Side-chain replacements in a minibinder for a Bacillus DUF4288 protein

The target, a DUF4288 domain-containing protein from Bacillus: MRRIYSAKLLFESILSPSNIPDKIFEERIVLVKAKNQRQVKEIVKQGFPEETYDNAEGGQTNIKLEPF

The starting design, an 83-residue minibinder: QRLRYQPVIEEIDPSEFDDGTELSFYLGGGDEPVRVPVVPLPADDDEPEIVVLASTEYIENPDGSIERVVFVLPYRRIRLRSA

The predicted pose of the binder on its target:
């Protein structure tokens, strides 16, 4: 039986090449239907794979979900 | 304090929800919660397993201070219980 969970997720964005020493983070609040908290972690990790995309600065941005 | 913290996972019991129920979440280390209204939607088995309700972006400066750059409020209502 699936239940409803809220989860606060933390993501970090890393620029390459980095032109400033700042760190960029994003918090997301999500709702997840899952059987238990362990499954929430699995579903979230699968649902938010690490991504890299070209940014407007001519470099790349890597975004990654921080581990639980 | 460090910007990084472990994700918080909490079970939500929708058995008490009605039209006008709000969920409250803290984002960005703020003292005021972000409130997300929840209303019944038409019954639909196609609801996704993950729904993003709100997000905010931070910048951590080299001296450790934190700036909050972007705040995205929830813009949709979702059904928290299948009919």
């Amino acid at each position: 039986m699936r239940r409803i969970y809220s989860a606060k997720l933390l993501f970090e964005s890393i620029l390459s090449p980095s032109n400033i020493p700042d760190k960029i983070f994003e918090e997301r609040i999500v709702l997840v239907k899952a059987k238990n908290q362990r499954q929430v972690k699995e579903i979230v990790k699968q649902g938010f794979p690490e991504e890299t995309y070209d940014n407007a600065e001519g470099g790349q941005t890597n975004i990654k979900l921080e581990p639980f | 304090q460090r910007l990084r913290y472990q994700p918080v996972i909490e079970e939500i019991d929708p058995s008490e929800f009605d039209d006008g129920t709000e969920l409250s979440f803290y984002l960005g280390g703020g003292d005021e919660p972000v409130r997300v209204p929840v209303v019944p939607l038409p019954a639909d088995d196609d609801e996704p397993e993950i729904v993003v309700l709100a997000s905010t972006e931070y910048i951590e400066n080299p001296d450790g201070s934190i700036e909050r750059v972007v705040f995205v409020l929830p813009y949709r209502r979702i059904r928290l219980r299948s009919a």

The site combines target strands, spanning roughly R3 to L10 and K23 to K33, with a helical face running from Q37 to G47. The binder pairs backbone to backbone with the strands through two stretches, around its positions 8 to 12 and 49 to 60. All structures and binding effects here come from computer modelling, not from measurement.

Replacements always belong to the binder. Each mutant is compared with the reference, the best design so far, which is initially the starting design.

What happens with V8S and G28A together? Strand residue V8 pairs with the backbone of target K8, and the backbone of loop residue G28 hydrogen-bonds to target E27.

Result: The pair is predicted to boost binding, and the mutant becomes the reference. Both bonds persist. Binder F17 now meets target I4, and binder L41 meets target I4 and L31, while binder E49 loses its links to target R2 and K33. Alanine may steady the loop, but neither replacement can be credited alone.

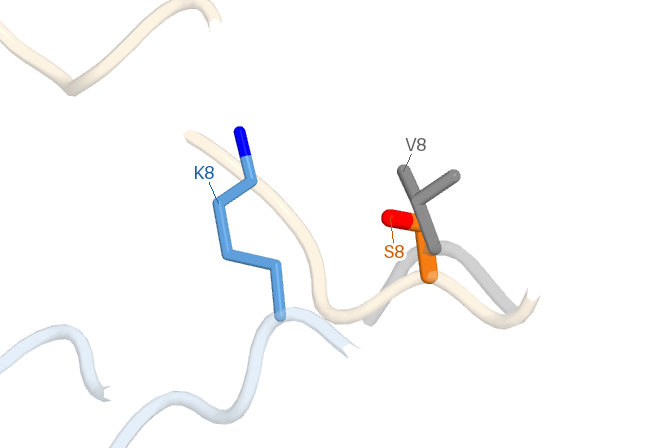
V8S beside target K8, with the old side chain gray, the new one orange and target residues blue. These views use one predicted model apiece and draw its polar contacts as dashes; the text goes by what most predictions agree on, which may be fewer bonds.

How do T56V and N61R fare? T56 pairs with the backbone of target E27 and packs against that residue, while N61 only grazes target D22.

Result: The mutant ranks higher, and both replacements are carried forward. V56 keeps the backbone bond without the packing, R61 remains marginal, and binder L80 gains contact with target G47. Valine suits strands and arginine complements a nearby acid, though either explanation is conjecture.

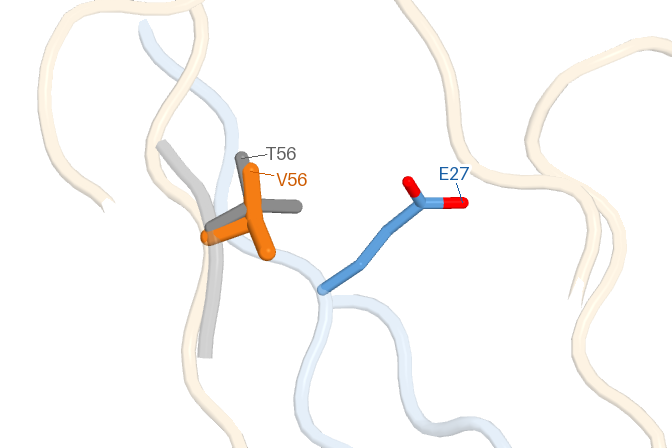
T56V shown with target E27.

What about Y26D with S55A? The backbone of Y26 bonds to target K8, and S55 hydrogen-bonds to target E26.

Result: Predicted binding is weaker. D26 preserves the backbone bond, but A55, lacking a hydroxyl, merely rests against target E26. The lost hydrogen bond could be responsible, as could replacing an aromatic ring with an acid.

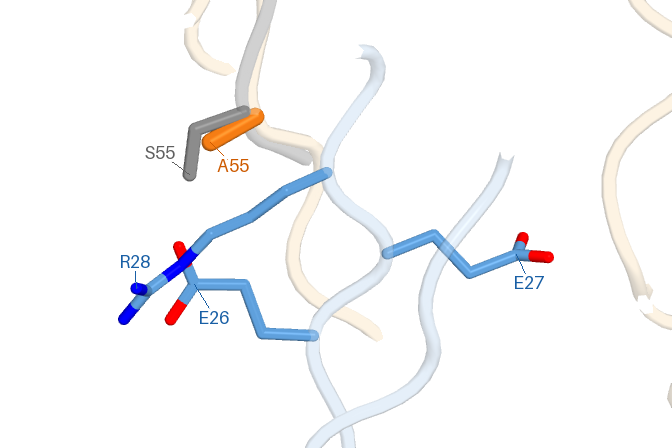
S55A with target E26, E27 and R28.

What does A28E do alone? The loop alanine hydrogen-bonds through its backbone to target E27.

Result: It is disfavored by the calculation. E28 forms a salt bridge with target K8 but gives up that backbone bond, and binder Y58 also loses a hydrogen bond to target E27. An acid may sit poorly so near the target's glutamate, even with a lysine in reach.

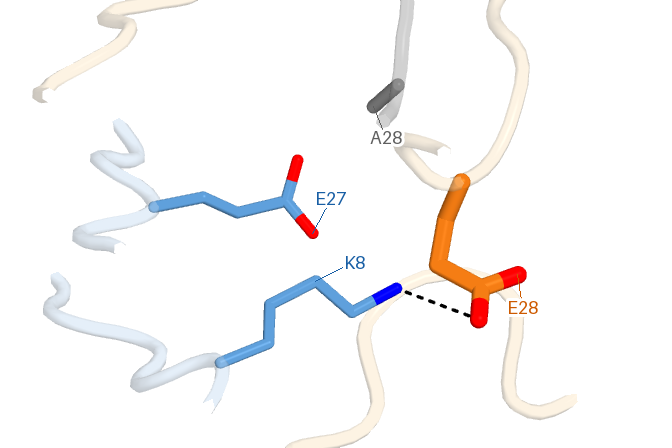
A28E with target K8 and E27.

How does L80F compare? This loop leucine lies against I43, Q46 and G47 of the target helix.

Result: The mutant ranks lower. Phenylalanine touches the same residues, so the contacts offer no explanation. Perhaps a rigid, flat ring fits this surface less well than leucine.

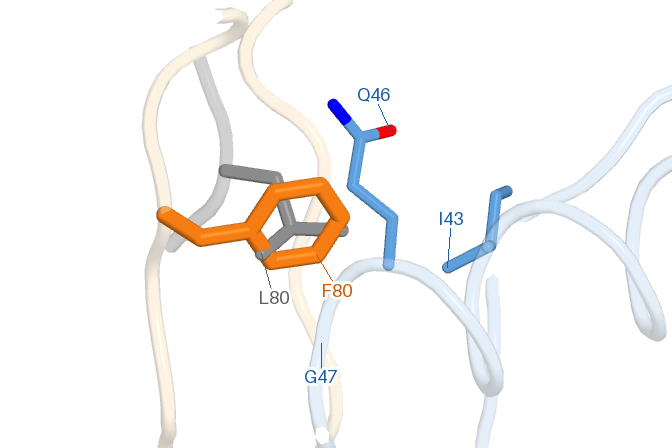
L80F against target I43, Q46 and G47.

What follows from Q6W and E10S? Q6 has only a glancing contact with target K8, and E10 pairs with the backbone of target S6.

Result: Predicted binding is essentially unchanged, and the reference stays. W6 hardly engages the target, and S10 maintains the pairing. A bond made by the main chain can plausibly survive quite different side chains.

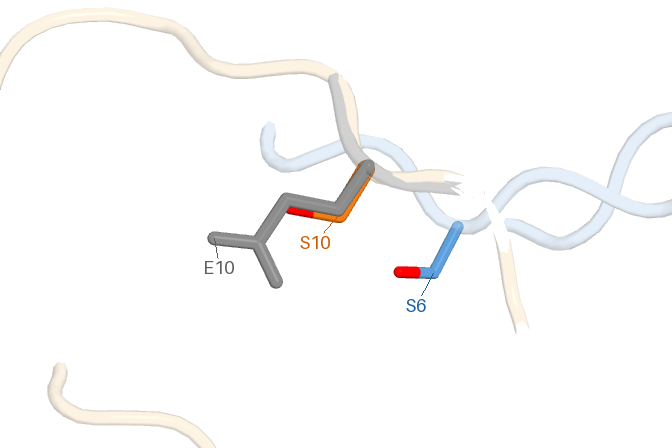
E10S beside target S6.

What is the effect of L41N? The leucine extends from a binder loop onto target I4, L31 and K33.

Result: It is predicted to diminish binding sharply. N41 finds no lasting contact. Binder F17 leaves target I4, and binder P42 and D45 lose their backbone bonds to target K33 and R2. Leucine probably anchors the whole loop on a greasy patch that a polar amide cannot cover well.

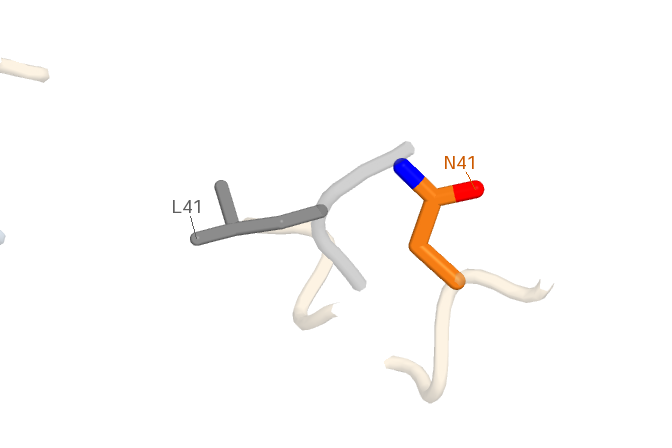
L41N, with the old binder overlaid on the new pose.

Where does E11P land? E11 packs against target R3 and Y5 and forms a salt bridge with that arginine.

Result: It ranks about level with the reference and is not retained. Proline keeps both packing contacts, and binder Q6 gains a backbone bond to target K8. The salt bridge is gone, which suggests that it is dispensable when the packing survives.

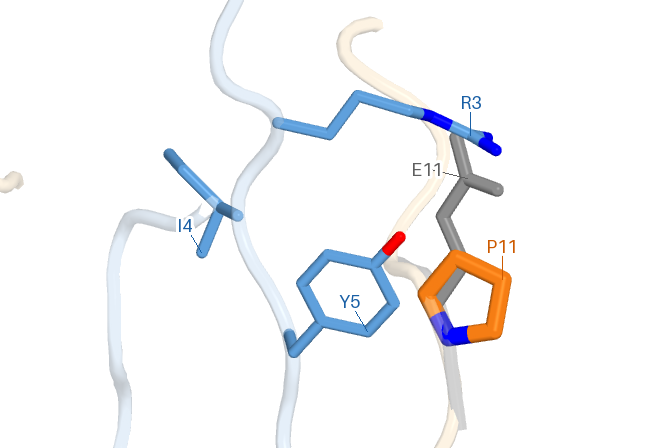
E11P with target R3, I4 and Y5.

What about combining A43Y and V56R? A43 just brushes target K33, and V56 pairs with the backbone of target E27.

Result: The calculation disfavors this mutant. Y43 remains peripheral, and R56 keeps the backbone bond without forming a salt bridge to target E27. Binder Y58 loses its hydrogen bond to that glutamate, and binder Y5 shifts its contacts. Arginine may disturb its neighbors, but its effect is not isolated.

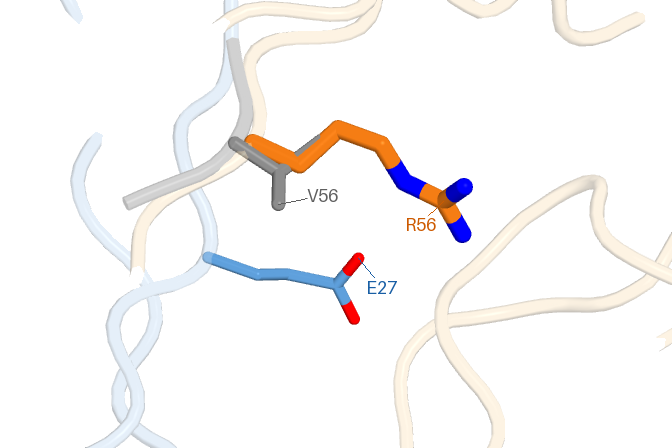
V56R beside target E27.

How does L80E fare? The leucine again starts on target I43, Q46 and G47.

Result: Predicted binding weakens. E80 has no stable contact with the target, and new salt bridges from binder D45 and E49 to target R2 do not make up the difference. A charged group seems ill suited to this uncharged patch of helix.

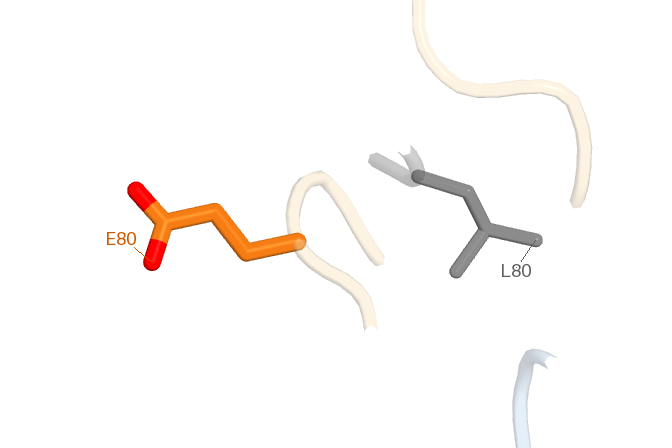
L80E, with the old binder superimposed on the new pose.

What happens when E11D accompanies L80F? E11 contacts target R3 and Y5, with a salt bridge to the former, and L80 sits on the target helix.

Result: This mutant ranks lower. The shorter D11 reaches only target Y5, while F80 moves to target I4 and L31, and binder F17 loses target I4. Since L80F is already disfavored alone, the cost of aspartate remains uncertain.

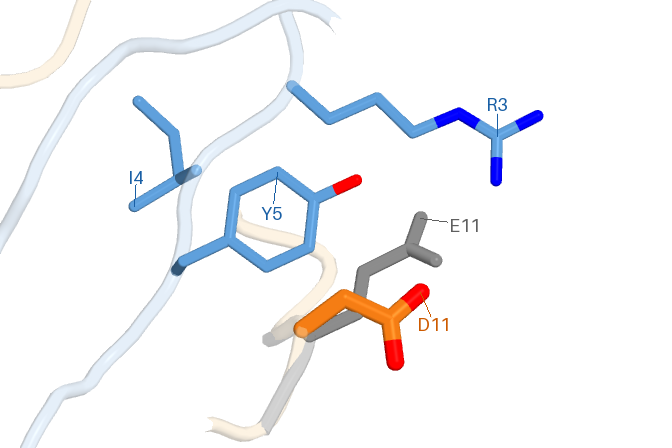
E11D with target R3, I4 and Y5.

What do E11M and P48W do together? E11 has its packing on target R3 and Y5 and its salt bridge, and loop residue P48 touches target I43.

Result: They are predicted to diminish binding. M11 retains the packing but no bridge. W48 lies across target I4, L31, V32 and K33, and binder P42 loses its bond to target K33. Because E11P sheds the bridge harmlessly, suspicion falls on tryptophan intruding on the patch used by binder L41, though no mutant tests it alone.

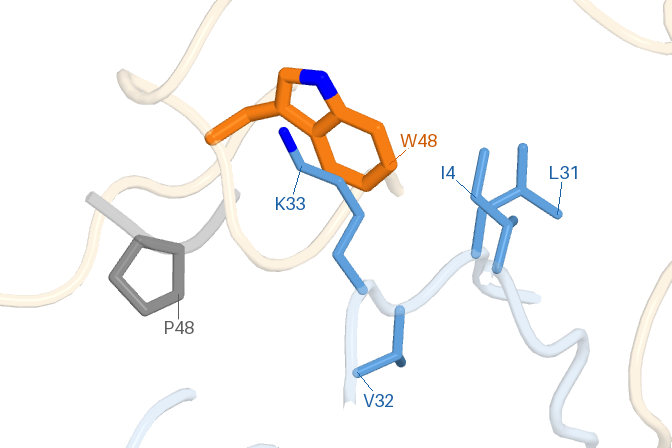
P48W with target I4, L31, V32 and K33, the old binder overlaid on the new pose.

How about I9V with A28E? I9 nestles among target Y5, Q37, V40, K41 and F68, and the backbone of A28 bonds to target E27.

Result: Predicted binding is much weaker. V9 no longer reaches target K41, while E28 this time keeps the backbone bond. The drop exceeds that of A28E alone, suggesting that isoleucine's extra carbon helps fill this pocket.

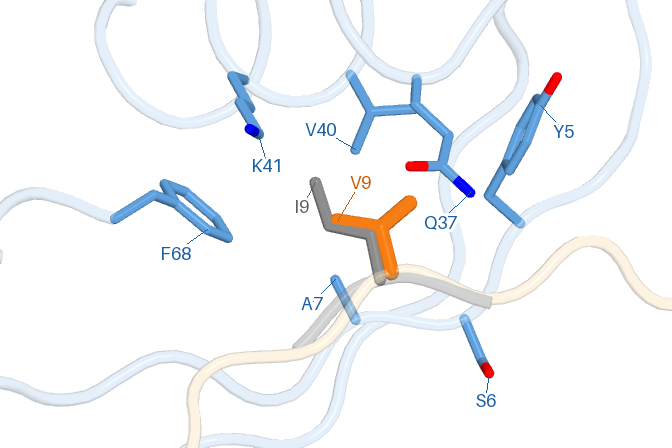
I9V among target Y5, S6, A7, Q37, V40, K41 and F68.

What is the effect of Y5F? This binder loop tyrosine rests on target L10 and F25.

Result: The calculation favors the replacement, and this mutant becomes the reference. F5 keeps both contacts and adds packing against target E27, while binder Q6 gains a backbone bond to target K8. Removing the hydroxyl probably lets the ring settle more comfortably on a largely nonpolar surface.

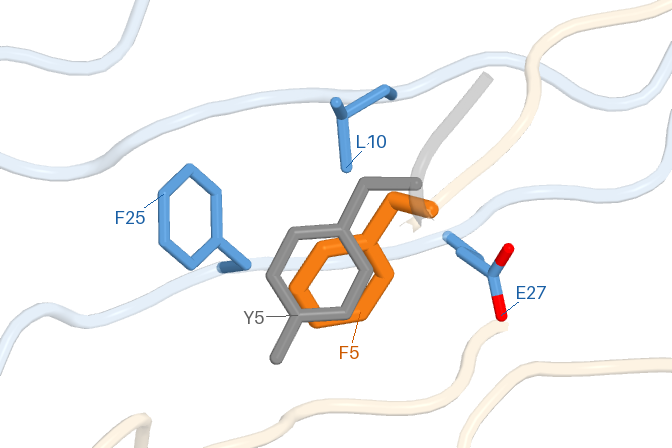
Y5F against target L10, F25 and E27.

Where do I50F and I59V rank? I50 sits between target strand and helix, touching V30, V32, I43, V44 and F48, while I59 packs against target D22.

Result: The mutant ranks far lower. F50 loses target V30 and V44 and picks up G47, and binder I78 loses target F48. V59 keeps its contact. A ring too bulky to seat in the groove is the likelier cause, although the two replacements are not separated.

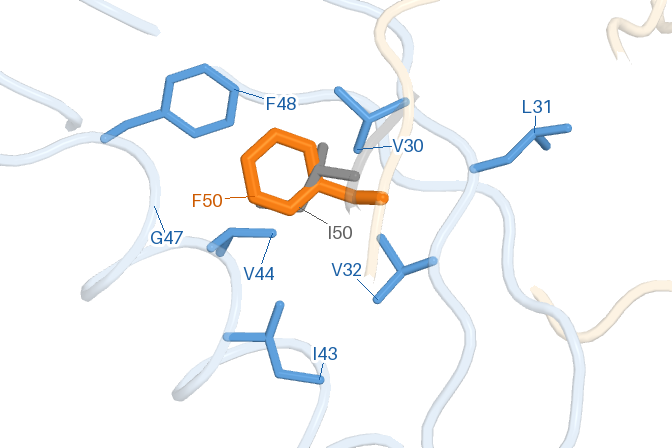
I50F among target V30, L31, V32, I43, V44, G47 and F48.

What comes of S55W with L80Q? S55 hydrogen-bonds to target E26, and L80 covers target I43, Q46 and G47.

Result: The pair is strongly disfavored by the calculation. W55 still bonds to target E26 and packs against it and R28, but binder E57 now sits close to the like-charged E26. Q80 leaves target I43 and only skims Q46 and G47. Crowding at one site and lost nonpolar packing at the other may both contribute.

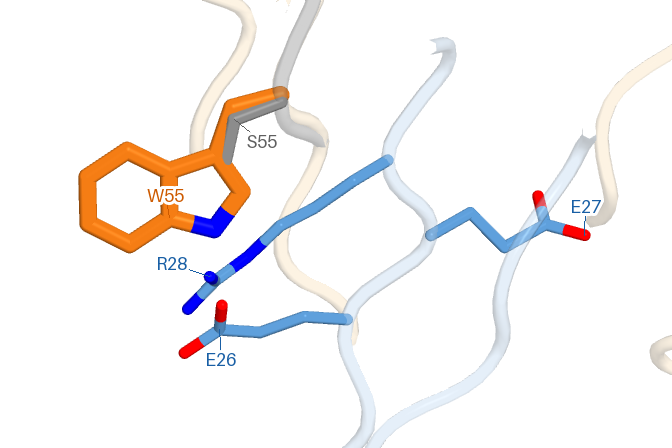
S55W with target E26, E27 and R28.

How does P48D do alongside L80F? In the current reference, P48 scarcely meets target R2, and L80 remains on the target helix.

Result: Predicted binding is weaker. D48 lies against target I43 with no salt bridge to R2, and F80 keeps the leucine's partners. The result agrees with the other L80F mutants, so it says little about aspartate itself.

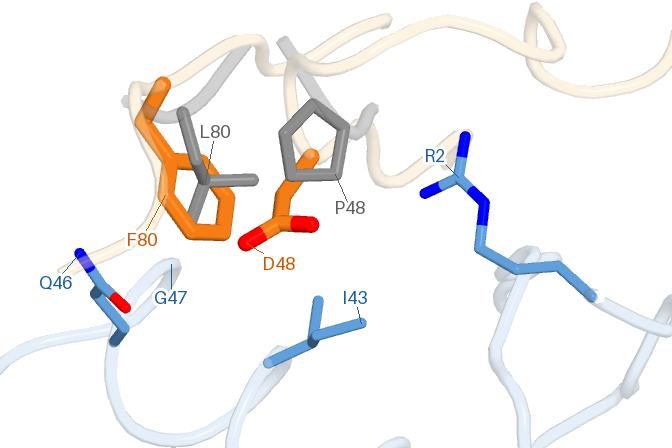
L80F and P48D with target R2, I43, Q46 and G47.

What does E60V do? E60 pairs with the backbone of target K23 and packs against target F25.

Result: It is predicted to diminish binding. Valine preserves both interactions, though binder L27 loses contact with target I29. The local contacts do not account for the decline.

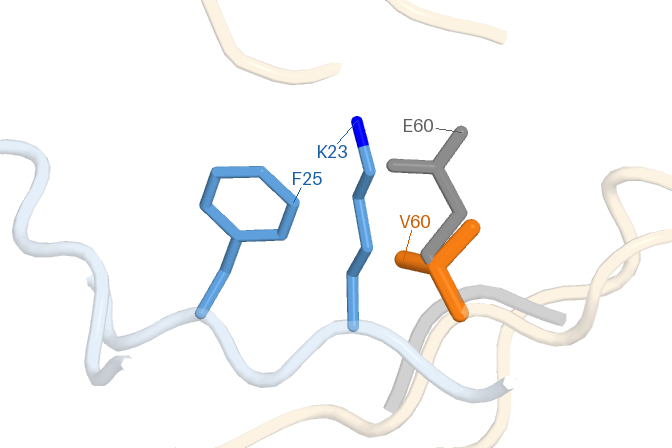
E60V with target K23 and F25.

The best design overall is the Y5F mutant, which also carries V8S, G28A, T56V and N61R. It ranks far higher than the starting design, and its interface is predicted with confidence.

Its sequence: QRLRFQPSIEEIDPSEFDDGTELSFYLAGGDEPVRVPVVPLPADDDEPEIVVLASVEYIERPDGSIERVVFVLPYRRIRLRSA

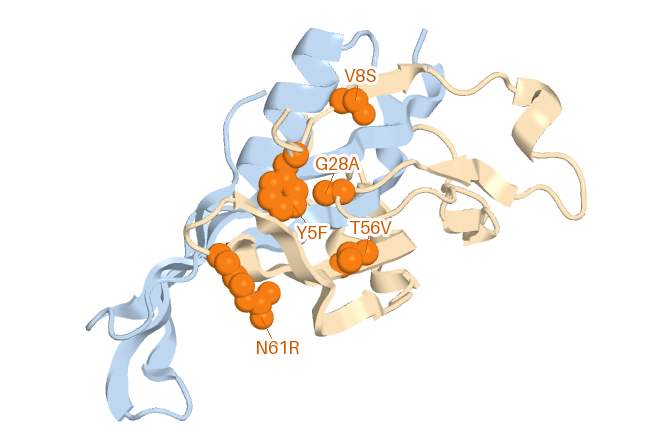
The whole final complex, with the target pale blue, the binder pale orange and side chains that differ from the start as orange spheres.

What, then, does this target want? The predictions favor backbone pairing along its strands, through binder positions 8 to 12 and 51 to 60, supported by well-fitted nonpolar side chains. The clearest cases are leucine at 41 on target I4 and L31, leucine at 80 on the target helix, and phenylalanine at 5 on target L10 and F25. Paired replacements also point to isoleucine at 9, among target Y5, V40 and F68, and at 50, in the groove by target V30 and F48.

Near the acidic target residues E26 and E27, the predictions favor compact, uncharged side chains: alanine at 28 and, less certainly, serine at 55 and valine at 56. Glutamate is preferred to valine at 60, while positions 6, 10 and 11 tolerate some variation. The calculations discourage polar replacements for the two leucines, an acid at 28, and larger rings at 80 and probably 48 and 50. In these models, new salt bridges do not compensate for lost packing.